Helical minibinders against a bacterial ferredoxin-type domain

A phenylalanine, lying on a strand just after a cluster of arginines, is the landmark of this site on a bacterial 2Fe-2S ferredoxin-type domain-containing protein. Beside it, a helix offers a patch of leucine, isoleucine and methionine bordered by charged side chains. The binder was a helical miniprotein of 94 residues. Nothing was measured in the laboratory: the structures were predicted, and each effect was judged by a computed interface score.

Target sequence: MITFKLNGKTVQGDGGEYILPVAQRNGVEIPTLCHHKVLEPAGMCRLCTVELFDGRRSRFVTSCNYPIWEGMEVKTDSARVRQGRKLIVEMLLARCPDVPVLKRLGTEYGVEEPCLSG

Starting binder sequence: GLSKEEKYEKYRKFFKKIAKKHLELFRSFVEDNEEEYKEYKRAFKILVKKFEKELKELADKGASDDDILDFILNAMSFFMKHDPDEIIEIAKNS

Predicted structure:
């Protein structure tokens, strides 16, 4: 049993679990498109990016494949996380401009329509 | 349509915009360590130039817009996937 902070709340998970399933069962929504059939060939979905503080530094990790460990502090919707997701959505919209879920995410994260259409 | 050179410049401009945003975001994580930022920035610029050269080659060969955008996505995924120390090491060996 591993105890850590998720958005300031103490949560628990099993050794070997990733951040995403623990967040989900604690009612924390993290956007994911890793298994979206249209986007999977691009191989690039990092929308599940979260901010990890290890006691000294913060950095990004992908919640869908980053294992939990004792005492980590995770933020799923910090200003930096939102900016990171905006960048990811901007790239995905440039690649797949007509995918409805990406258009909605673009609006949510304030991504302007790319001038690459043509 | 666009000429091959115009297409290259269009996508190079997009890539540089994305790369600059990535670097600014990295800066926000290391605000209190100027030396760490400078070392990463140096490595990042070396590898961005290498990716720009590959992008030019793709455009010159007539690669599709989708192929070029997939290349840019893969290049940025490379930077987002690797630890900063790994990026620095890879740049030293490039």
């Amino acid at each position: 049993m591993i105890t850590f902070k998720l958005n300031g709340k103490t949560v628990q998970g099993d050794g070997g679990e990733y951040i995403l399933p623990v967040a989900q069962r604690n009612g924390v929504e993290i956007p994911t498109l890793c298994h979206h059939k249209v986007l999977e060939p691009a191989g690039m979905c990092r929308l599940c990016t979260v901010e990890l503080f290890d006691g000294r530094r913060s950095r990004f990790v992908t919640s869908c494949n980053y294992p939990i460990w004792e005492g980590m502090e995770v933020k799923t919707d910090s200003a930096r996380v939102r900016q990171g997701r905006k960048l990811i959505v901007e790239m995905l919209l440039a690649r797949c401009p007509d995918v409805p879920v990406l258009k909605r995410l673009g609006t949510e994260y304030g991504v302007e329509e790319p001038c690459l259409s043509g | 349509g666009l000429s091959k050179e115009e297409k290259y410049e269009k996508y190079r401009k997009f890539f540089k915009k994305i790369a600059k945003k990535h670097l600014e975001l990295f800066r926000s994580f290391v605000e209190d360590n100027e030396e760490e930022y400078k070392e990463y920035k140096r490595a990042f610029k070396i590898l961005v130039k290498k990716f720009e050269k590959e992008l030019k080659e793709l455009a010159d060969k007539g690669a599709s817009d989708d192929d070029i955008l997939d290349f840019i996505l893969n290049a940025m995924s490379f930077f987002m996937k690797h630890d900063p120390d790994e990026i620095i090491e890879i740049a030293k060996n490039s």

At the start, the binder's first helix ran from target Leu116, past Leu87 and Met91, to the landmark Phe60. Its third helix reached from target Arg95 to Arg46. Each round made one substitution in the parent, the best design up to that point, and a substitution was carried forward only if the prediction improved.

The first round tested Ser28→Gly in the binder's first helix, and the modelled interface deteriorated. Serine had rested against target Arg80 and accepted a hydrogen bond from it through the backbone, whereas glycine only grazed it. Glycine keeps its backbone atoms but makes a helix more flexible, which may have loosened this contact.

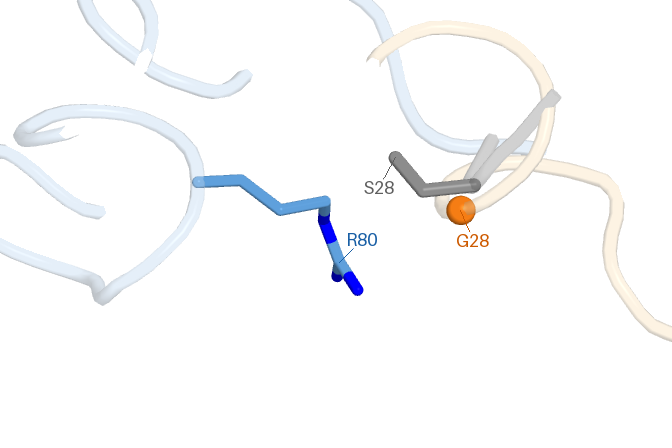
Ser28→Gly beside target Arg80, with the old side chain in gray, the new one in orange and target residues in blue. In every panel, a dashed line is a polar contact in that particular model; the text goes by what most predictions agree on, which may be fewer bonds.

Lys21→Pro, in the same helix, brought a large predicted loss. Lysine had lain against target Leu87 and formed a salt bridge with Glu90. Proline kept only the leucine contact, and binder Ile18 also lost touch with Glu90. Proline cannot donate a helical backbone hydrogen bond, so distortion of the helix probably added to the cost of the missing charge.

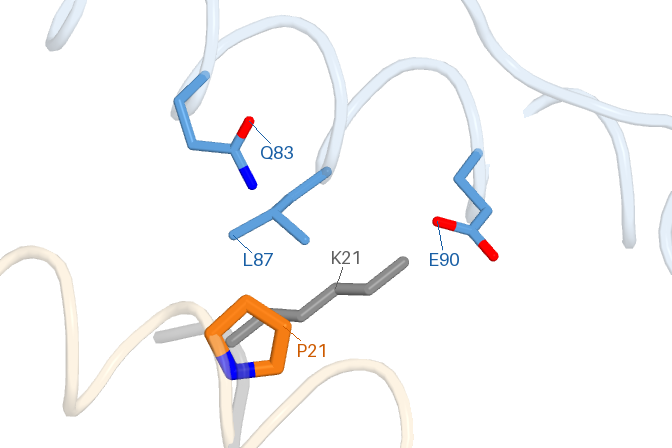
Lys21→Pro with target Gln83, Leu87 and Glu90.

Tyr11→Val came out behind in the prediction. The tyrosine ring had leaned on Leu116 in a target loop, which the shorter valine scarcely reached, and binder Lys10 lost its packing there too. New contacts elsewhere did not compensate, suggesting that this leucine was worth covering.

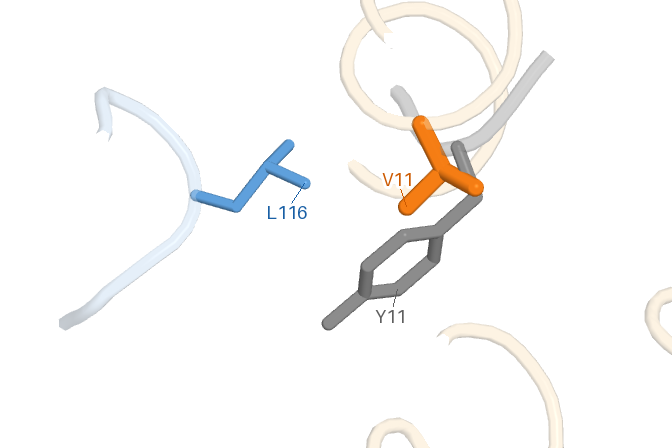
Tyr11→Val with target Leu116.

In the third helix, Leu69→Ala was inferior by the score. Leucine had spanned target Ala94 and Arg95, while alanine met only the arginine. Trimming the side chain likely left nonpolar surface at the end of the target helix poorly covered.

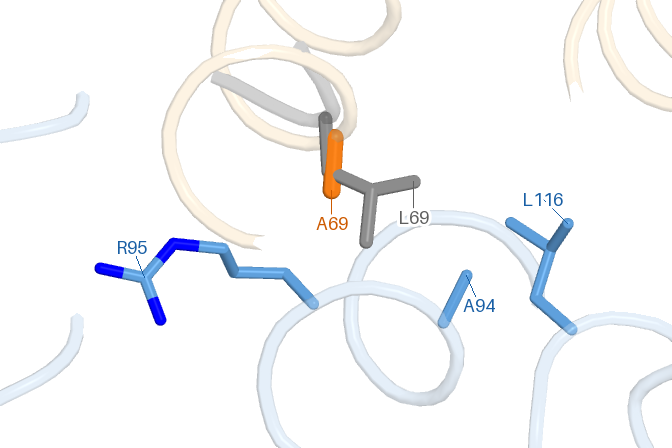
Leu69→Ala with target Ala94, Arg95 and Leu116.

Asp66→Glu left the prediction essentially unchanged. Glutamate still touched target Arg95 but no longer made aspartate's salt bridge. Binder Asp70 also paired with that arginine, which may have made the bridge dispensable.

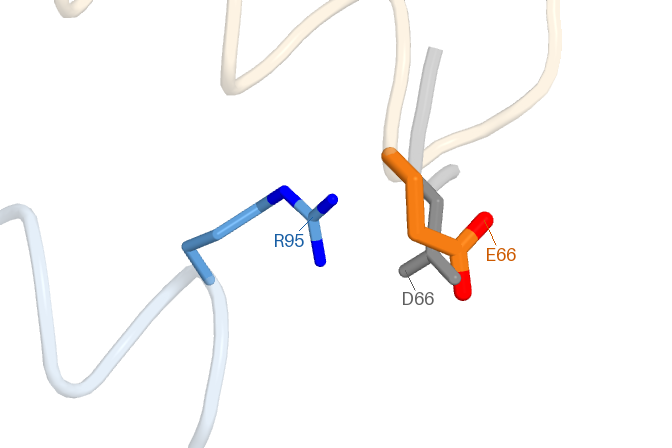
Asp66→Glu with target Arg95.

With Ile18→Val, the modelled interface held level. Valine gave up isoleucine's contact with target Glu90 but stayed on Leu87 and Met91. The contacts between hydrophobic side chains were apparently the more useful ones.

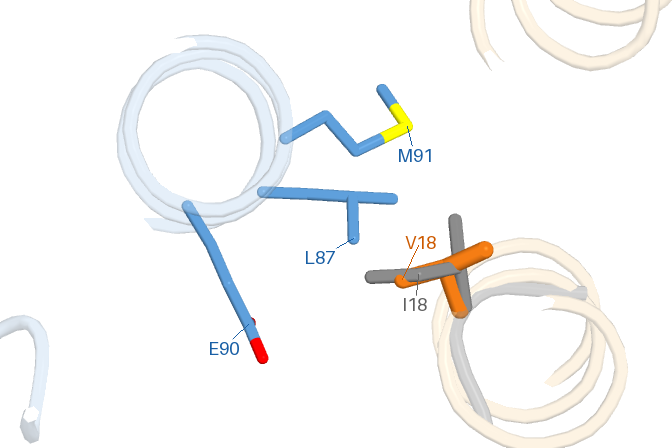
Ile18→Val with target Leu87, Glu90 and Met91.

The Met80→Leu variant was expected to be a weaker binder. Methionine had touched target Arg46, Leu87 and Ile88, with a backbone hydrogen bond to the arginine. Leucine retained only Ile88, and a new salt bridge from binder Asp85 to target Arg57 did not offset this. A long, unbranched side chain seemed better able to reach across this surface.

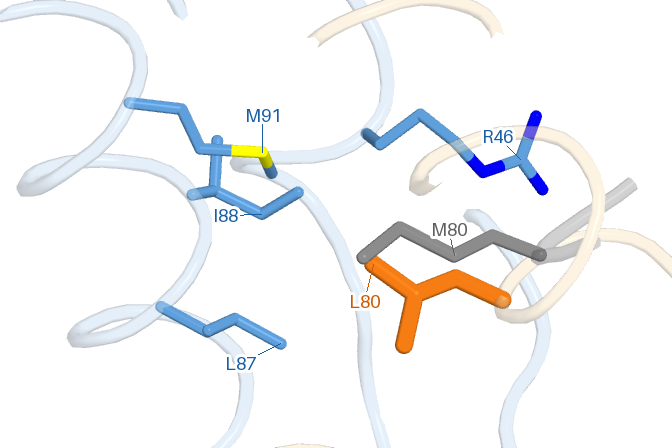
Met80→Leu with target Arg46, Leu87, Ile88 and Met91.

Val30→Phe, in the first helix, gave a predicted gain and became the parent. Valine had made no lasting contact with the target, and phenylalanine merely brushed Arg57. However, binder Phe26 and Met80 now settled against target Phe60, with Met80 also trading Leu87 for Gly84, while binder Phe29 left Glu51. The benefit was probably indirect, with the larger ring shifting how neighboring side chains met the target's phenylalanine.

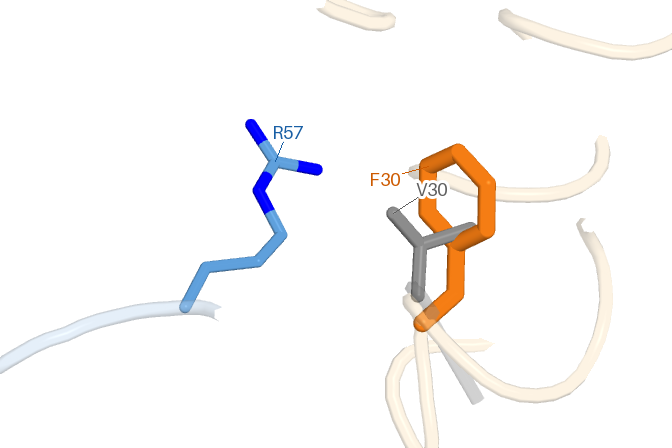
Val30→Phe with target Arg57.

Ser77→Asn, in the third helix, made no appreciable difference to the score. Both small polar residues lay against target Arg46. Some peripheral contacts disappeared, including the salt bridge from binder Asp85 to target Arg57, without evident cost.

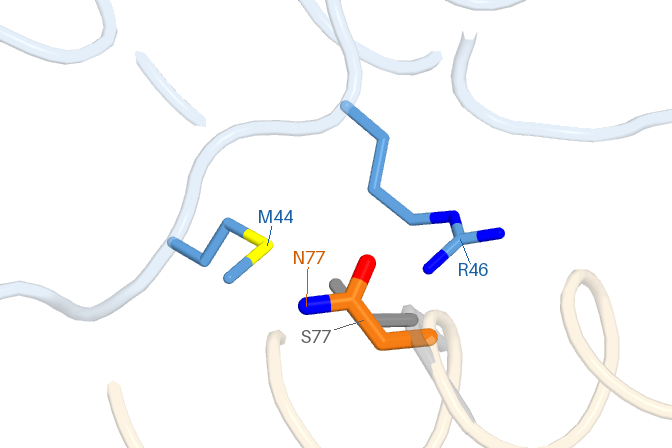
Ser77→Asn with target Met44 and Arg46.

Under Phe29→Glu, the modelled interface deteriorated sharply. The binder's ring had nestled against target Ser58, Arg59, Phe60 and Arg80. Glutamate only skimmed the stretch from Arg57 to Arg59, losing Phe60 and Arg80. Although an acid might seem suited to so many arginines, their flat ends and aliphatic stems also make good partners for a ring, and that packing appeared to matter more.

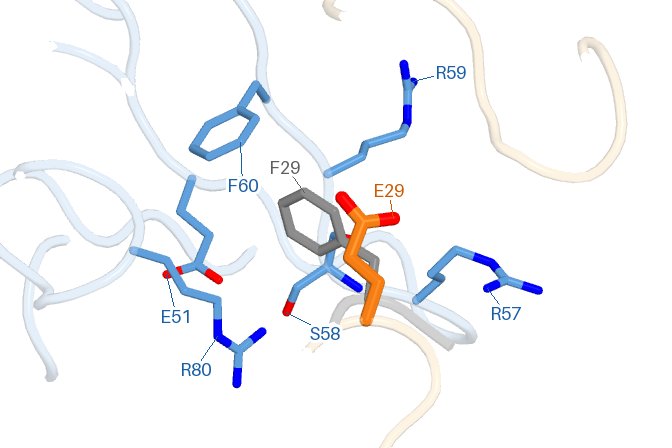
Phe29→Glu with target Glu51, Arg57, Ser58, Arg59, Phe60 and Arg80.

Phe29→Trp fell far behind the parent in the prediction. Tryptophan touched the same target residues as phenylalanine, though elsewhere binder Phe14 lost target Met91 and binder Asp83 lost target Arg59. These changes hardly explain so large an effect. The bigger ring may have fitted poorly, which would make shape as important here as aromatic character.

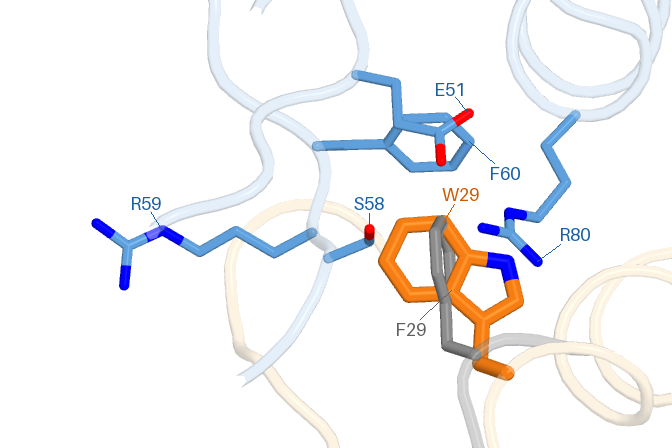
Phe29→Trp with target Glu51, Ser58, Arg59, Phe60 and Arg80.

Ser77→Ala scored about even with the parent. Alanine still touched target Arg46, as serine and asparagine had, so the hydroxyl seemed to contribute little in this parent.

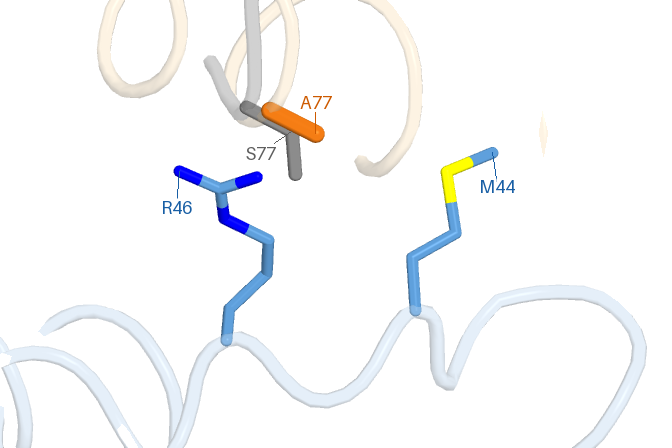
Ser77→Ala with target Met44 and Arg46.

Phe29→Gln was expected to be a much weaker binder. Glutamine stayed against target Ser58 and Arg59 but let go of Phe60 and Arg80. With acidic, neutral polar and larger aromatic replacements all costly, the position appeared to need the particular size and flat, nonpolar face of phenylalanine.

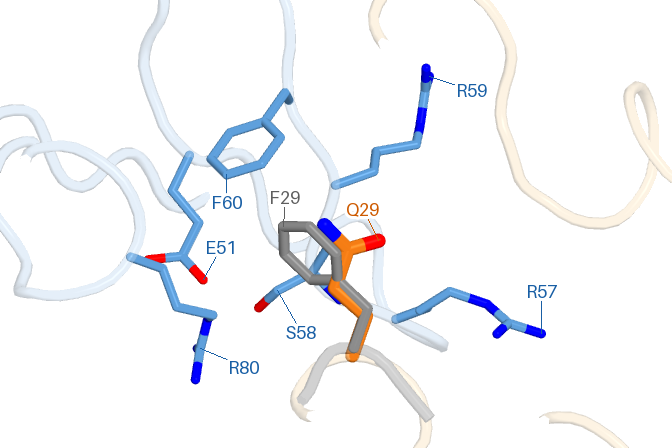
Phe29→Gln with target Glu51, Arg57, Ser58, Arg59, Phe60 and Arg80.

Phe14→Tyr, in the first helix, was neutral in the prediction. Phenylalanine had touched target Met91, Ala94 and Leu116, and tyrosine kept only Leu116. Binder Lys17 lost its salt bridge to target Glu90 and binder Ile18 shed contacts, but binder His22 gained target Leu87 and Met91. Losses and gains may have cancelled along the helix.

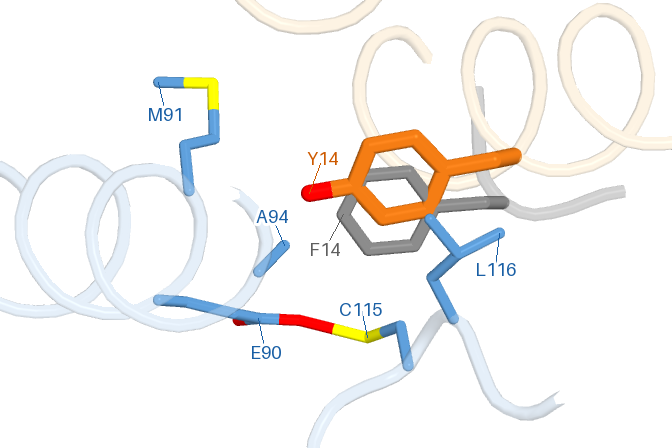
Phe14→Tyr with target Glu90, Met91, Ala94, Cys115 and Leu116.

After Asn74→Met, in the third helix, the score stayed much as it was. Neither side chain engaged the target consistently, so the added hydrophobic surface had no steady partner. A salt bridge appeared between binder Asp83 and target Arg59 without clear benefit.

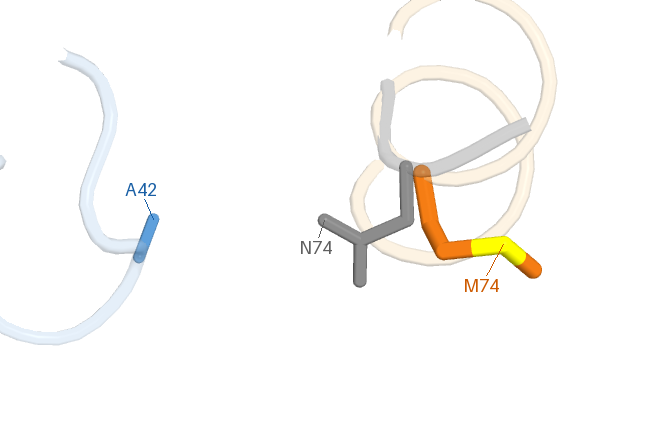
Asn74→Met with target Ala42.

Asp66→Asn produced neither a predicted gain nor a loss. Asparagine remained against target Arg95 without the salt bridge, as glutamate had. Together the variants suggested that this position did not need its charge.

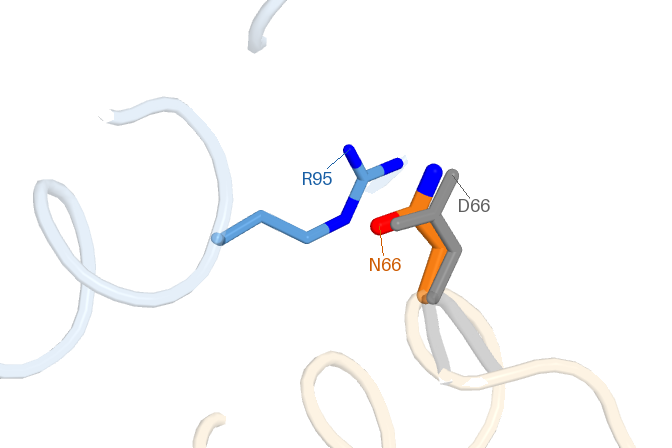
Asp66→Asn with target Arg95.

Asp85→Trp, in the fourth helix, was on a par with the parent by the score. A salt bridge to target Arg57 gave way to packing against the same residue. This loop arginine seemed to accept either an acid or a ring.

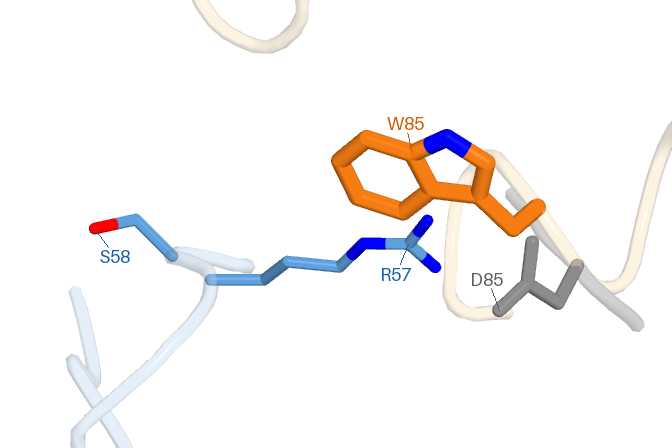
Asp85→Trp with target Arg57 and Ser58.

With Lys81→His, in the third helix, the modelled interface improved, and the variant became the parent. Lysine had only grazed target Arg46, a residue of like charge. Histidine fitted against Arg46, Phe60, Val61 and Thr62 and formed a hydrogen bond with Thr49. Binder Ser77 also gained a hydrogen bond to target Arg46, and binder Phe29 regained target Glu51. A compact, mostly uncharged ring with polar nitrogens plausibly suited this mixed surface, combining packing and hydrogen bonding with relief of repulsion.

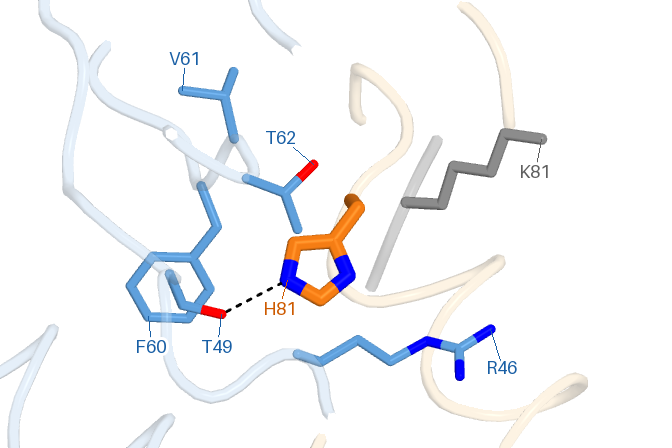
Lys81→His with target Arg46, Thr49, Phe60, Val61 and Thr62.

Leu73→Val, in the same helix, did not noticeably move the prediction. Valine preserved leucine's contact with target Met91 and added one with Arg46. A smaller hydrophobic residue apparently sufficed, and the parent was retained.

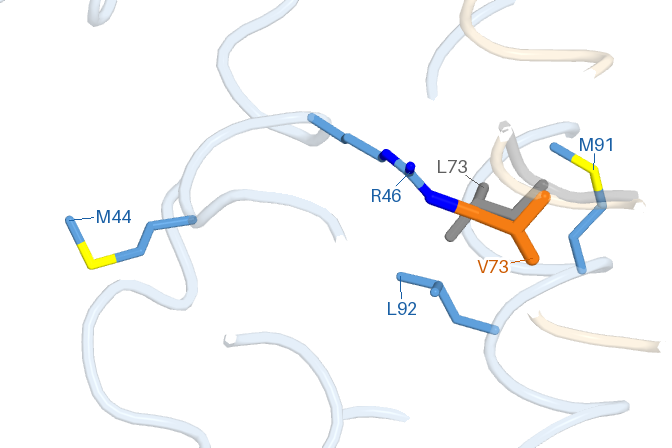
Leu73→Val with target Met44, Arg46, Met91 and Leu92.

The best design overall was therefore Val30→Phe/Lys81→His. It was superior to the starting binder by the score, and its interface was predicted with confidence.

Final binder sequence: GLSKEEKYEKYRKFFKKIAKKHLELFRSFFEDNEEEYKEYKRAFKILVKKFEKELKELADKGASDDDILDFILNAMSFFMHHDPDEIIEIAKNS

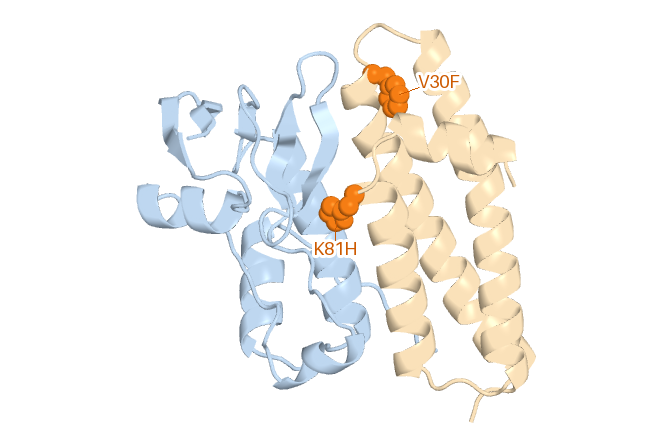
The final complex, with the target in pale blue, the binder in pale orange and the side chains that differ from the start as orange spheres.

The predictions favor a binder that surrounds target Phe60. Binder position 29 called for phenylalanine, position 81 did better with a histidine reaching target Thr49, and position 80 preferred methionine to leucine. Phenylalanine at position 30 helped, probably through its neighbors. Elsewhere on the binder, the predictions favor a large residue such as Tyr11 over target Leu116, Leu69 against target Ala94, and hydrophobic residues at 18 and 73 over target Met91, where valine was enough.

The changes to avoid are polar or oversized replacements at binder position 29, shortened side chains at 11 and 69, and glycine at 28 or proline at 21 in the first helix. Binder positions 66, 74, 77 and 85 tolerated the substitutions tried, and single salt bridges at the rim came and went with little computed effect. For all its arginines, this target appeared to reward well-fitted packing on regular helices more than complementary charge.